The target is a bacterial anti-sigma factor antagonist: MAVFQYSSTKHGGVTVIHIGGSLDAETSPKFDSKIKGEIDKGARKIVCNMAHLDYIASAGLGVLIAANDILSKQGGEIRLSAMNEKIKKIFKLLGFIRLFKLFESDQKAIDSFKGL

The starting binder is an antibody Fv: VH: QVQLTESGPGLVAPSQSLSITCTVSGFSHTFLFIHWVRQPPGKGLEWLVVILSKDVALYNSALKSRLSISKDNSKSQVFLKMNSLQTDDTAMYYCARMYFGDYWGQGTTLTVSS VL: DIELTQSPATLSVTPGDSVSLSCRASQSVRKELHWYQQKSHESPRLLIKYTNRLESGIPSRFSGSGSGTDFTLSINSVETEDFGMYFCQQDLFIGNTFGGGTKLEIK

Modelled complex:
């Protein structure tokens, strides 16, 4: 059984999500439900920390893209933090680096929403 | 109820350009992950392109120089353009939404002939 | 690019037979391999997603197995409505490839 970890906290007006493990066909429905739940509860500015994410496939990428599209219509956005080199290589290879703003840390990503 | 409907010119002369439209109904959000797939008569399916966002698409590498995709959210439409048509571009052209469901249009036939 | 090779190209069977269709990928697609059915003059229809997950409304006589580079679609006791084309498809990183197809036809 594939392993996926999810937690969220709030830092002022920013929702910080930590994801870990693998995002594939078996685990991505849980991620989809969780992140859409955050949006339904009013989250608009989301930081997604990827430090402990070991693998992401099309199902997981799709959840991020779809959620970000929903947020963009509501004046919000997903920004990514702490992407490890393996995941960053996948994003660069596929040209997905342009879809999201990337930050070295949660705090830098949180700070990036100041001024919105 | 999500529905996809293709519309296009039907018959086009060689060297001309194709513009076909996918109209999406029954979907309340943006229509990310709209794909175009074609099928020459009696042949298999060939994936062409997917639109991921207004600024990002992934193209079949063999056809990338001739293809472009765009969308108009206010009209719920996705547009496929293909330049420099040849007779072997004759095919059924489908739009589809894969990934979050399995939705295919009925297809629109393009014939490239004098 | 990832290539998908389907075999056999044609499978001639009598209703009631059980069959297996093969799809081989040029490199690992993990479990991101899907199966479509296409009947004459119809749009493709998803049967199985992610190797072995049966799509809603698809009869249980269809099943899928495999991982990495070797995948199989199985049909227990073929019915007359099952004749047509079968395509495998991968979408490992959203970009797509279809196999060349297997035609399932009546003997």
């Amino acid at each position: 059984m594939a392993v996926f970890q999810y937690s969220s906290t709030k830092h002022g007006g920013v929702t910080v999500i930590h994801i870990g493990g693998s995002l594939d066909a078996e685990t991505s429905p849980k991620f989809d439900s969780k992140i859409k739940g955050e949006i339904d509860k009013g989250a608009r500015k989301i930081v997604c920390n990827m430090a402990h994410l070991d693998y992401i496939a099309s199902a997981g990428l799709g959840v991020l893209i779809a959620a970000n599209d929903i947020l963009s219509k509501q004046g919000g956005e997903i920004r990514l933090s702490a992407m490890n080199e393996k995941i960053k290589k996948i994003f660069k290879l596929l040209g997905f680096i342009r879809l999201f703003k990337l930050f070295e840390s949660d705090q830098k990503a949180i700070d990036s929403f100041k001024g919105l | 109820q999500v529905q996809l409907t293709e519309s296009g010119p039907g018959l086009v002369a060689p060297s001309q350009s194709l513009s076909i439209t996918c109209t999406v109904s029954g979907f309340s959000h943006t229509f990310l992950f709209i794909h175009w797939v074609r099928q020459p008569p009696g042949k298999g399916l060939e994936w062409l392109v997917v639109i991921l966002s207004k600024d990002v698409a992934l193209y079949n590498s063999a056809l990338k120089s001739r293809l472009s995709i765009s969308k108009d959210n206010s009209k719920s439409q996705v547009f496929l353009k293909m330049n420099s048509l040849q007779t072997d571009d004759t095919a059924m052209y489908y739009c589809a939404r894969m990934y979050f469901g399995d939705y295919w249009g009925q297809g629109t036939t393009l014939t490239v002939s004098s | 690019d990832i290539e998908l090779t389907q075999s056999p190209a044609t499978l001639s069977v009598t209703p009631g037979d059980s069959v297996s269709l093969s799809c081989r990928a040029s490199q690992s697609v993990r479990k991101e391999l899907h199966w479509y059915q296409q009947k004459s003059h119809e749009s493709p229809r998803l049967l199985i997603k992610y190797t072995n997950r049966l799509e809603s409304g698809i009869p249980s006589r269809f099943s899928g197995s495999g991982s990495g580079t070797d995948f199989t679609l199985s049909i227990n006791s073929v019915e007359t409505e099952d004749f047509g084309m079968y395509f495998c498809q991968q979408d490992l990183f959203i970009g797509n490839t279809f196999g060349g197809g297997t035609k399932l036809e009546i003997k």

Numbering runs sequentially along each chain. Binder residues always carry VH or VL, and unprefixed residues belong to the target. The starting Fv covers a helical face running from S58 through G62 and I65 to D69 and K73, a hydrophobic patch around I90, L94, F96 and L99, and loops bearing A25 and Y55. All structures and effects described here are unverified predictions from a structural model. Each variant is compared with its parent, the best design up to that point.

The first variant is VH H29R + VH Y99R + VL R30H + VL F93L. In the parent, VH H29 grazes K73, VH Y99 rests on S58, VL R30 hydrogen-bonds to Y55, and VL F93 lies against I90 and L94. Predicted target engagement is comparable, and the parent stays. VH R99 has no steady contact, VL H30 only packs against Y55, and VL L93 sits loosely. VL I94 gains L61, which may offset these losses.

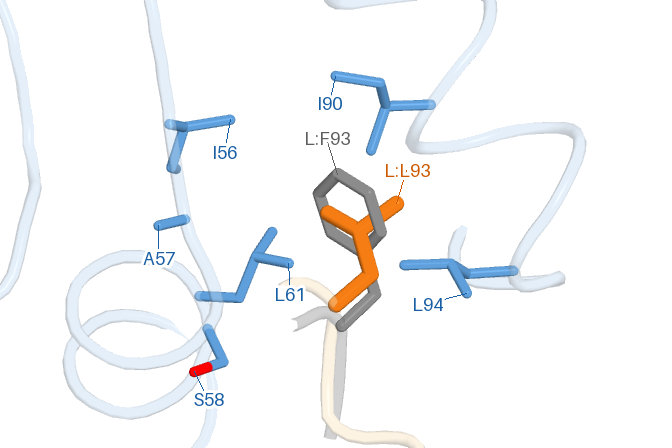
VL F93L beside I90 and L94, with the old side chain in gray, the new one in orange and target residues in blue. These views use one predicted model apiece and draw its polar contacts as dashes; the text counts only contacts that most of the models share.

VH V56E + VL R53N replaces a valine touching L99 and an arginine bonded to the A25 backbone. This binder should bind less avidly than the parent. It has no reliable pose, but a carboxylate plausibly suits the hydrophobic L99 poorly.

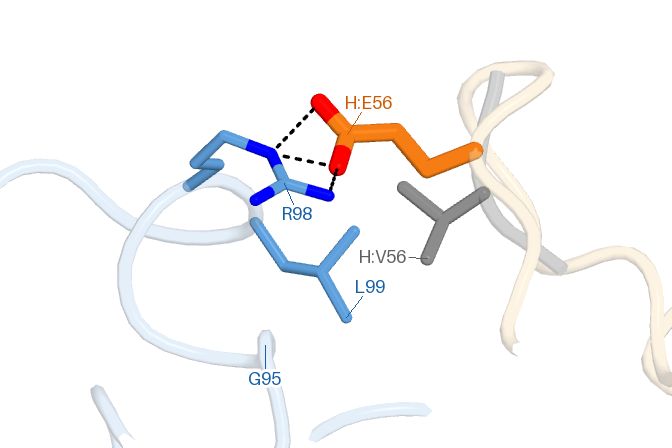
VH V56E near G95, R98 and L99.

In VH L32Y + VH S53N + VH D55N + VL L92I, the original residues respectively pack on D69, brush L99, brush R98 and share a backbone hydrogen bond with S58. Together the edits appear to disfavor binding in the model. VH Y32 bonds to D69 and reaches I65, but the S58 bond disappears, as does packing on K73 and L99. The losses may outweigh the gain.

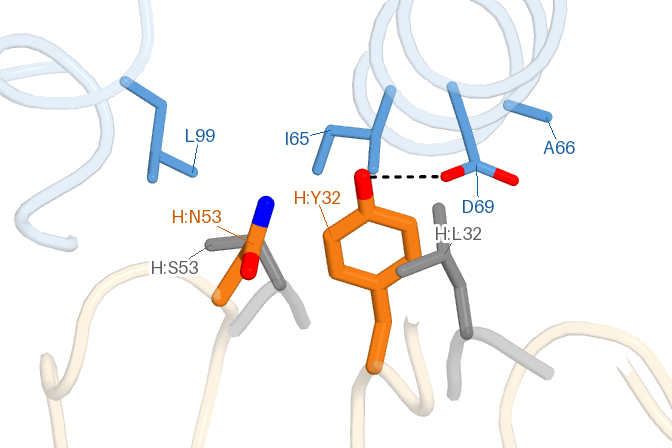
VH L32Y + VH S53N with I65, D69 and L99.

VH F33K + VH L58V + VL L92S + VL I94N alters the packing of VH F33 on G62 and I65, the light touch of VH L58 on L94 and F96, the VL L92 bond to S58, and the packing of VL I94 on S58 and F96. The computed verdict is strongly destabilizing. No dependable pose emerges, and putting polar groups against nonpolar surface is a likely cause.

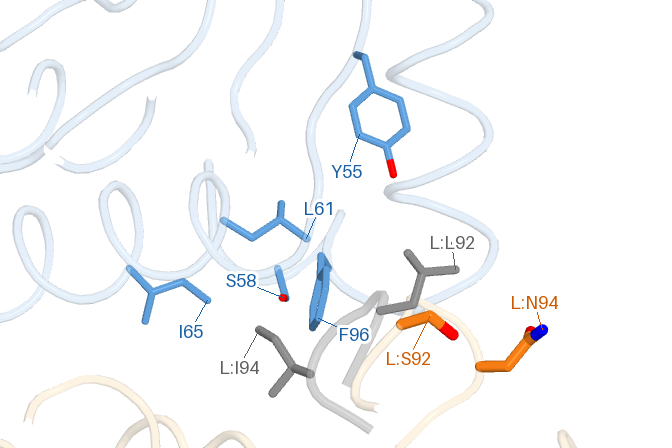
VL I94N + VL L92S laid onto the parent's pose, near S58, L61 and F96.

VH V56F + VH Y99F changes residues resting on L99 and S58, respectively. The predicted hold on the target is stronger, and this variant becomes the parent. VH F56 spreads over G95, F96, R98 and L99, while VH F99 covers S58, A59 and G62. Both rings probably bury more surface, with the small A59 and G62 allowing a close approach, though their contributions cannot be separated.

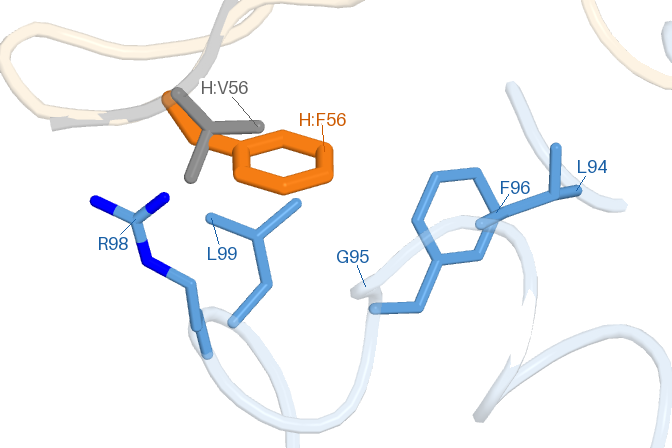
VH V56F with G95, F96, R98 and L99.

VL R30H + VL I94F edits the arginine bonded to Y55 and an isoleucine now touching S58, L61 and F96. Modelled engagement improves, and both edits are carried forward. VL H30 retains packing on Y55 without the bond, and VL F94 lies on S58, L61 and G62. Glycine leaves the helix surface open, which may suit a flat ring.

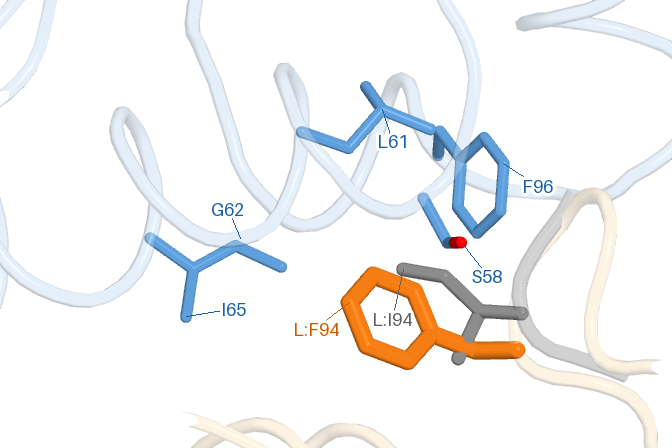
VL I94F with S58, L61, G62 and F96.

VH F100Q + VL D91N replaces a ring now on A66 and a residue whose backbone bonds to S58. The variant is expected to bind less avidly. VL N91 keeps that bond, but VH Q100 finds no steady partner, and both VH F99 and VL F94 leave G62. Poorer coverage of the helix may be responsible.

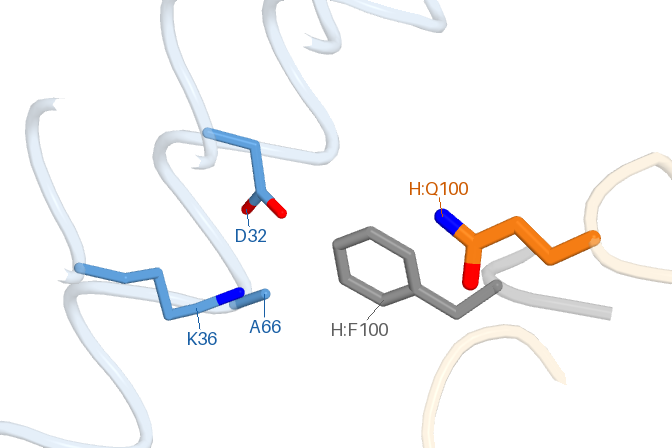
VH F100Q near D32, K36 and A66.

In VH S28T + VL F93A, the serine skims K73 and the phenylalanine packs against A57, I90, L94 and F96. The pair appears to disfavor predicted binding heavily. VH T28 has no steady contact, and VL A93 only grazes the hydrophobic patch, probably being too short to fill it.

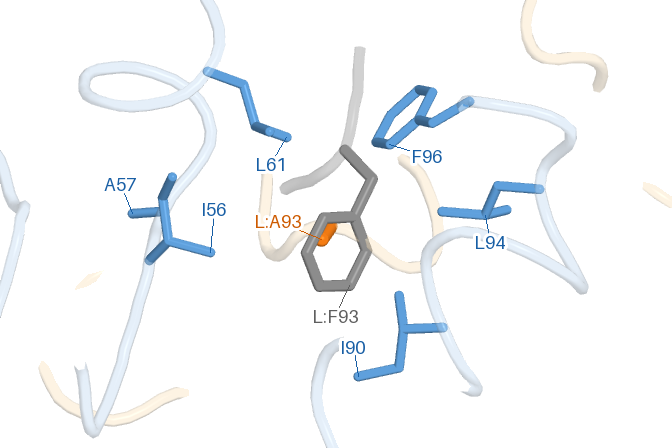
VL F93A with L61, I90, L94 and F96.

VH F56I + VL L92Y changes the ring spanning G95 to L99 and the leucine bonded through its backbone to S58. The model rates this as strongly destabilizing. VH I56 reaches only F96 and L99, while VL Y92 trades the bond for packing on Y55. The branched isoleucine seems unable to cover what the ring does.

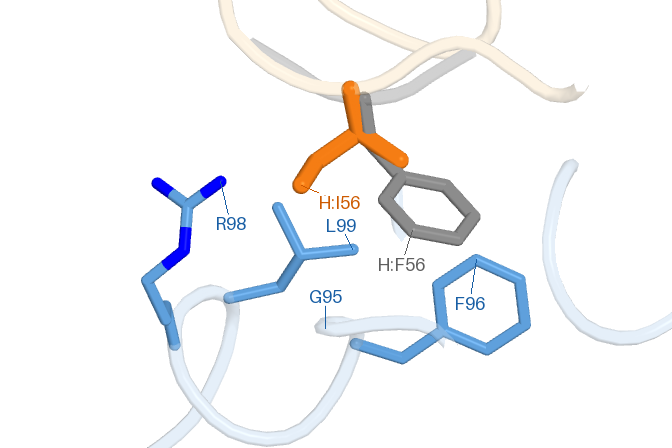
VH F56I with G95, F96, R98 and L99, the parent laid onto the new pose.

VH F99H + VL Y50L replaces one ring on A59 and G62 and another on A25 and A59. The computed hold is weaker. VH H99 makes only faint contact, and VL L50 lies along D24, A25 and E26. VL K31 gains a salt bridge to D24, but VL E32 approaches the same acid, and VH packing on I65, D69 and F96 is lost. Repulsion and looser packing may both contribute.

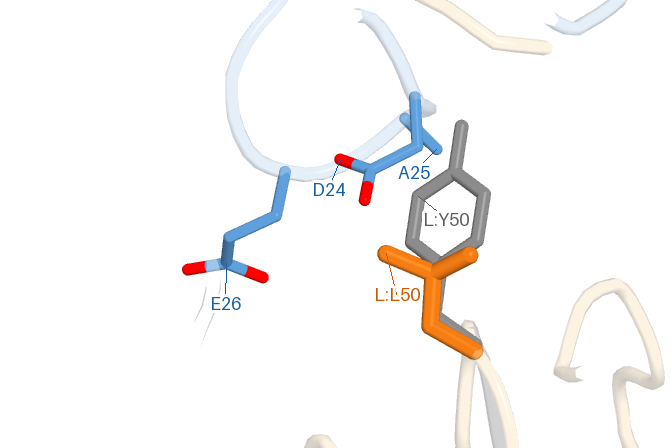
VL Y50L with D24, A25 and E26, the parent laid onto the new pose.

VH F33L + VH F56N + VL F93L + VL F94I exchanges the phenylalanines lying on the G62 helix and the patch around F96. Predicted engagement is greatly reduced. VH L33 keeps only I65 and VH N56 only L99, while VL L93 and VL I94 move to the target's L93 and L94, respectively. The smaller side chains probably cover too little collectively, although no single edit can be blamed.

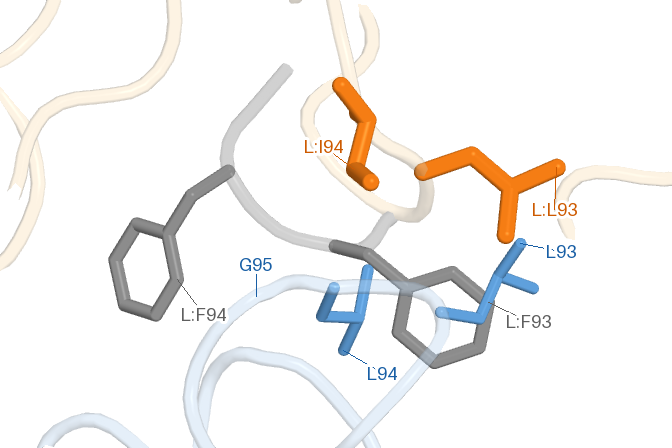
VL F94I + VL F93L near the target's L93, L94 and G95, the parent laid onto the new pose.

In VH F31L + VH F100Y + VL L92T + VL F93L, the first position has no steady contact, and the others respectively touch A66, bond to S58 and fill the hydrophobic patch. This binder should bind more avidly, and it becomes the parent. VH Y100 keeps A66 and hydrogen-bonds to D32 and K36, charged partners well suited to a hydroxyl. VL L93 packs on I56, L61, L94 and F96. VL T92 loses its S58 bond, but the backbones of VL L93 and VL F94 now bond there. The tyrosine is a plausible contributor, though it is not tested alone, and the mixed history of VL F93L suggests that its effect depends on context.

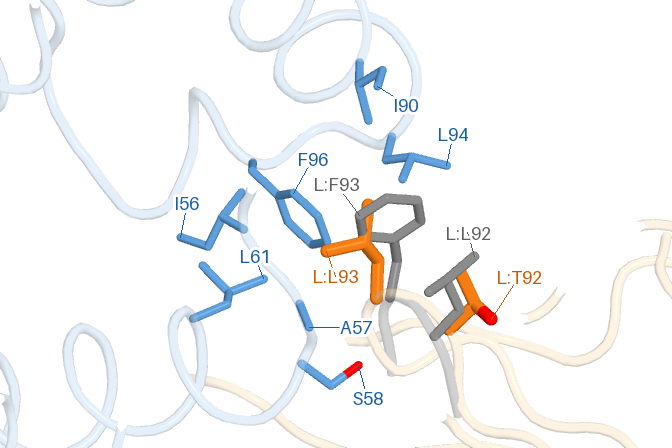
VL F93L + VL L92T with I56, S58, L61, L94 and F96.

VH H29R + VH T30S edits a histidine grazing K73 and a threonine hydrogen-bonded to D69. The combination appears unfavorable for modelled binding. Neither new residue holds a steady contact. Serine still has a hydroxyl, so threonine's methyl group may help orient the bond.

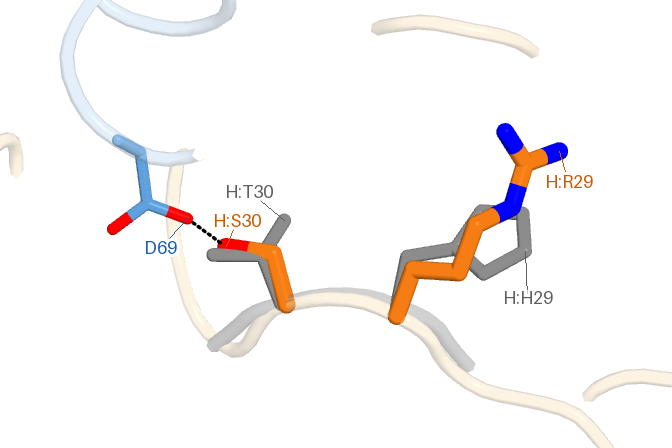
VH T30S + VH H29R near D69.

VH L32F + VH L52A changes leucines resting on D69 and I65, respectively. The predicted effect is strongly destabilizing. Without a trustworthy pose, crowding by the ring and a cavity at the alanine remain conjectures.

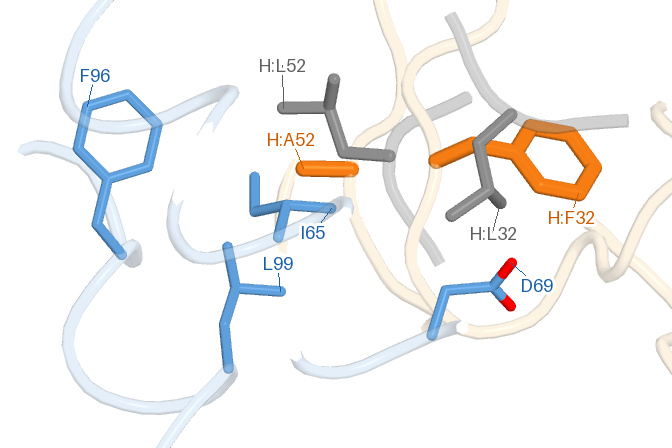
VH L52A + VH L32F with I65, D69, F96 and L99.

VH S53A + VH F56P + VH L58V + VL E32K alters the VH residues facing G95 to L99, together with a glutamate packed on A57. The expected hold is much weaker. The model cannot place this variant with confidence, but proline would remove the broad aromatic contact and could distort the loop.

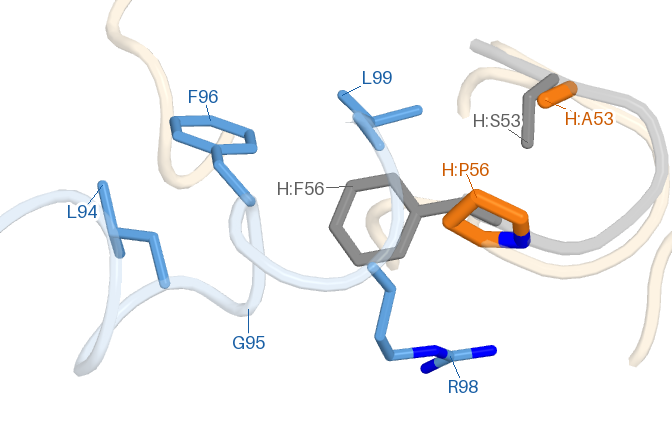
VH F56P + VH S53A laid onto the parent's pose, near G95, F96, R98 and L99.

VH F99I + VL Y50I replaces the ring on A59 and G62 and the ring on A25. Computed engagement falls sharply. The pose shifts, leaving VH I99 brushing A25 and VL I50 against A25 and E26. Contacts with D69 are lost and VL E32 nears D24, suggesting that the rings help seat the Fv.

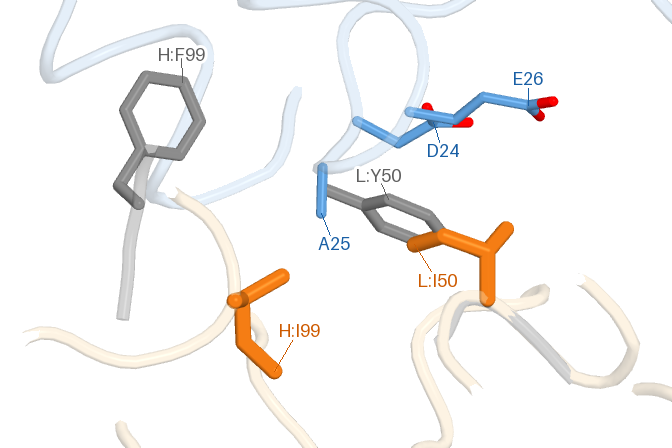
VH F99I + VL Y50I with D24, A25 and E26, the parent laid onto the new pose.

VH F33V + VL Y50D changes a ring covering G62, I65 and A66 and the tyrosine on A25. This binder should bind far less avidly. In a shifted pose, VH V33 has no steady contact, and VL D50 bonds to the E26 backbone but sits close to the charges of D24 and E26. Lost packing and repulsion are both likely causes.

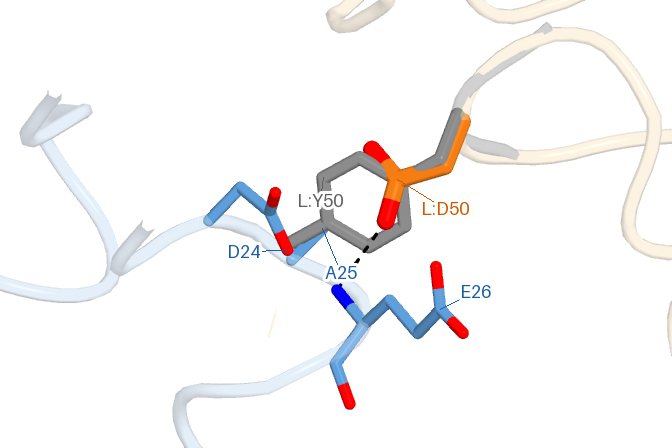
VL Y50D with D24, A25 and E26, the parent laid onto the new pose.

The best design carries VH F31L + VH V56F + VH Y99F + VH F100Y + VL R30H + VL L92T + VL F93L + VL I94F. It has a confidently modelled interface and is predicted to bind far better than the start.

Its sequence is: VH: QVQLTESGPGLVAPSQSLSITCTVSGFSHTLLFIHWVRQPPGKGLEWLVVILSKDFALYNSALKSRLSISKDNSKSQVFLKMNSLQTDDTAMYYCARMFYGDYWGQGTTLTVSS VL: DIELTQSPATLSVTPGDSVSLSCRASQSVHKELHWYQQKSHESPRLLIKYTNRLESGIPSRFSGSGSGTDFTLSINSVETEDFGMYFCQQDTLFGNTFGGGTKLEIK

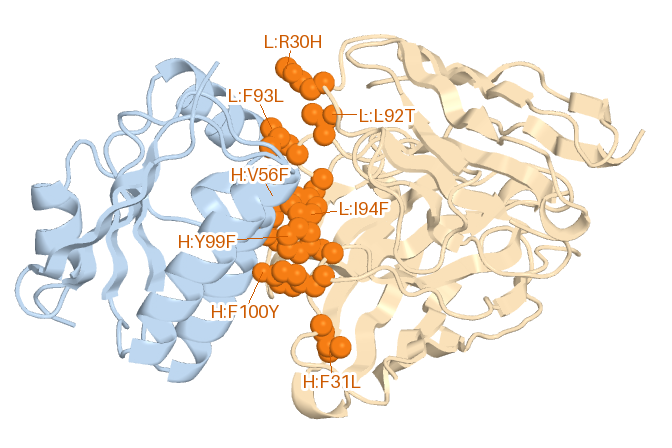
The whole final complex, with the target in pale blue, the binder in pale orange and side chains that differ from the start as orange spheres.

Although every edit is tested in combination, the predictions favor a consistent arrangement. Phenylalanines at VH 33, VH 99 and VL 94 cover the helix around G62, and another at VH 56 spans G95 to L99. VL 93 needs a substantial hydrophobic side chain, leucine or phenylalanine, against L94 and F96. Polar anchors come from VH Y100 at D32 and K36, VH T30 at D69, VL R53 at the A25 backbone, and the VL backbone at S58. The predictions also favor keeping VL Y50 on A25 and the leucines at VH 32, VH 52 and VH 58. They disfavor shrinking the rings at VH 33 or VH 56, placing polar or charged groups on the hydrophobic patch, and bringing acidic side chains near D24 and E26.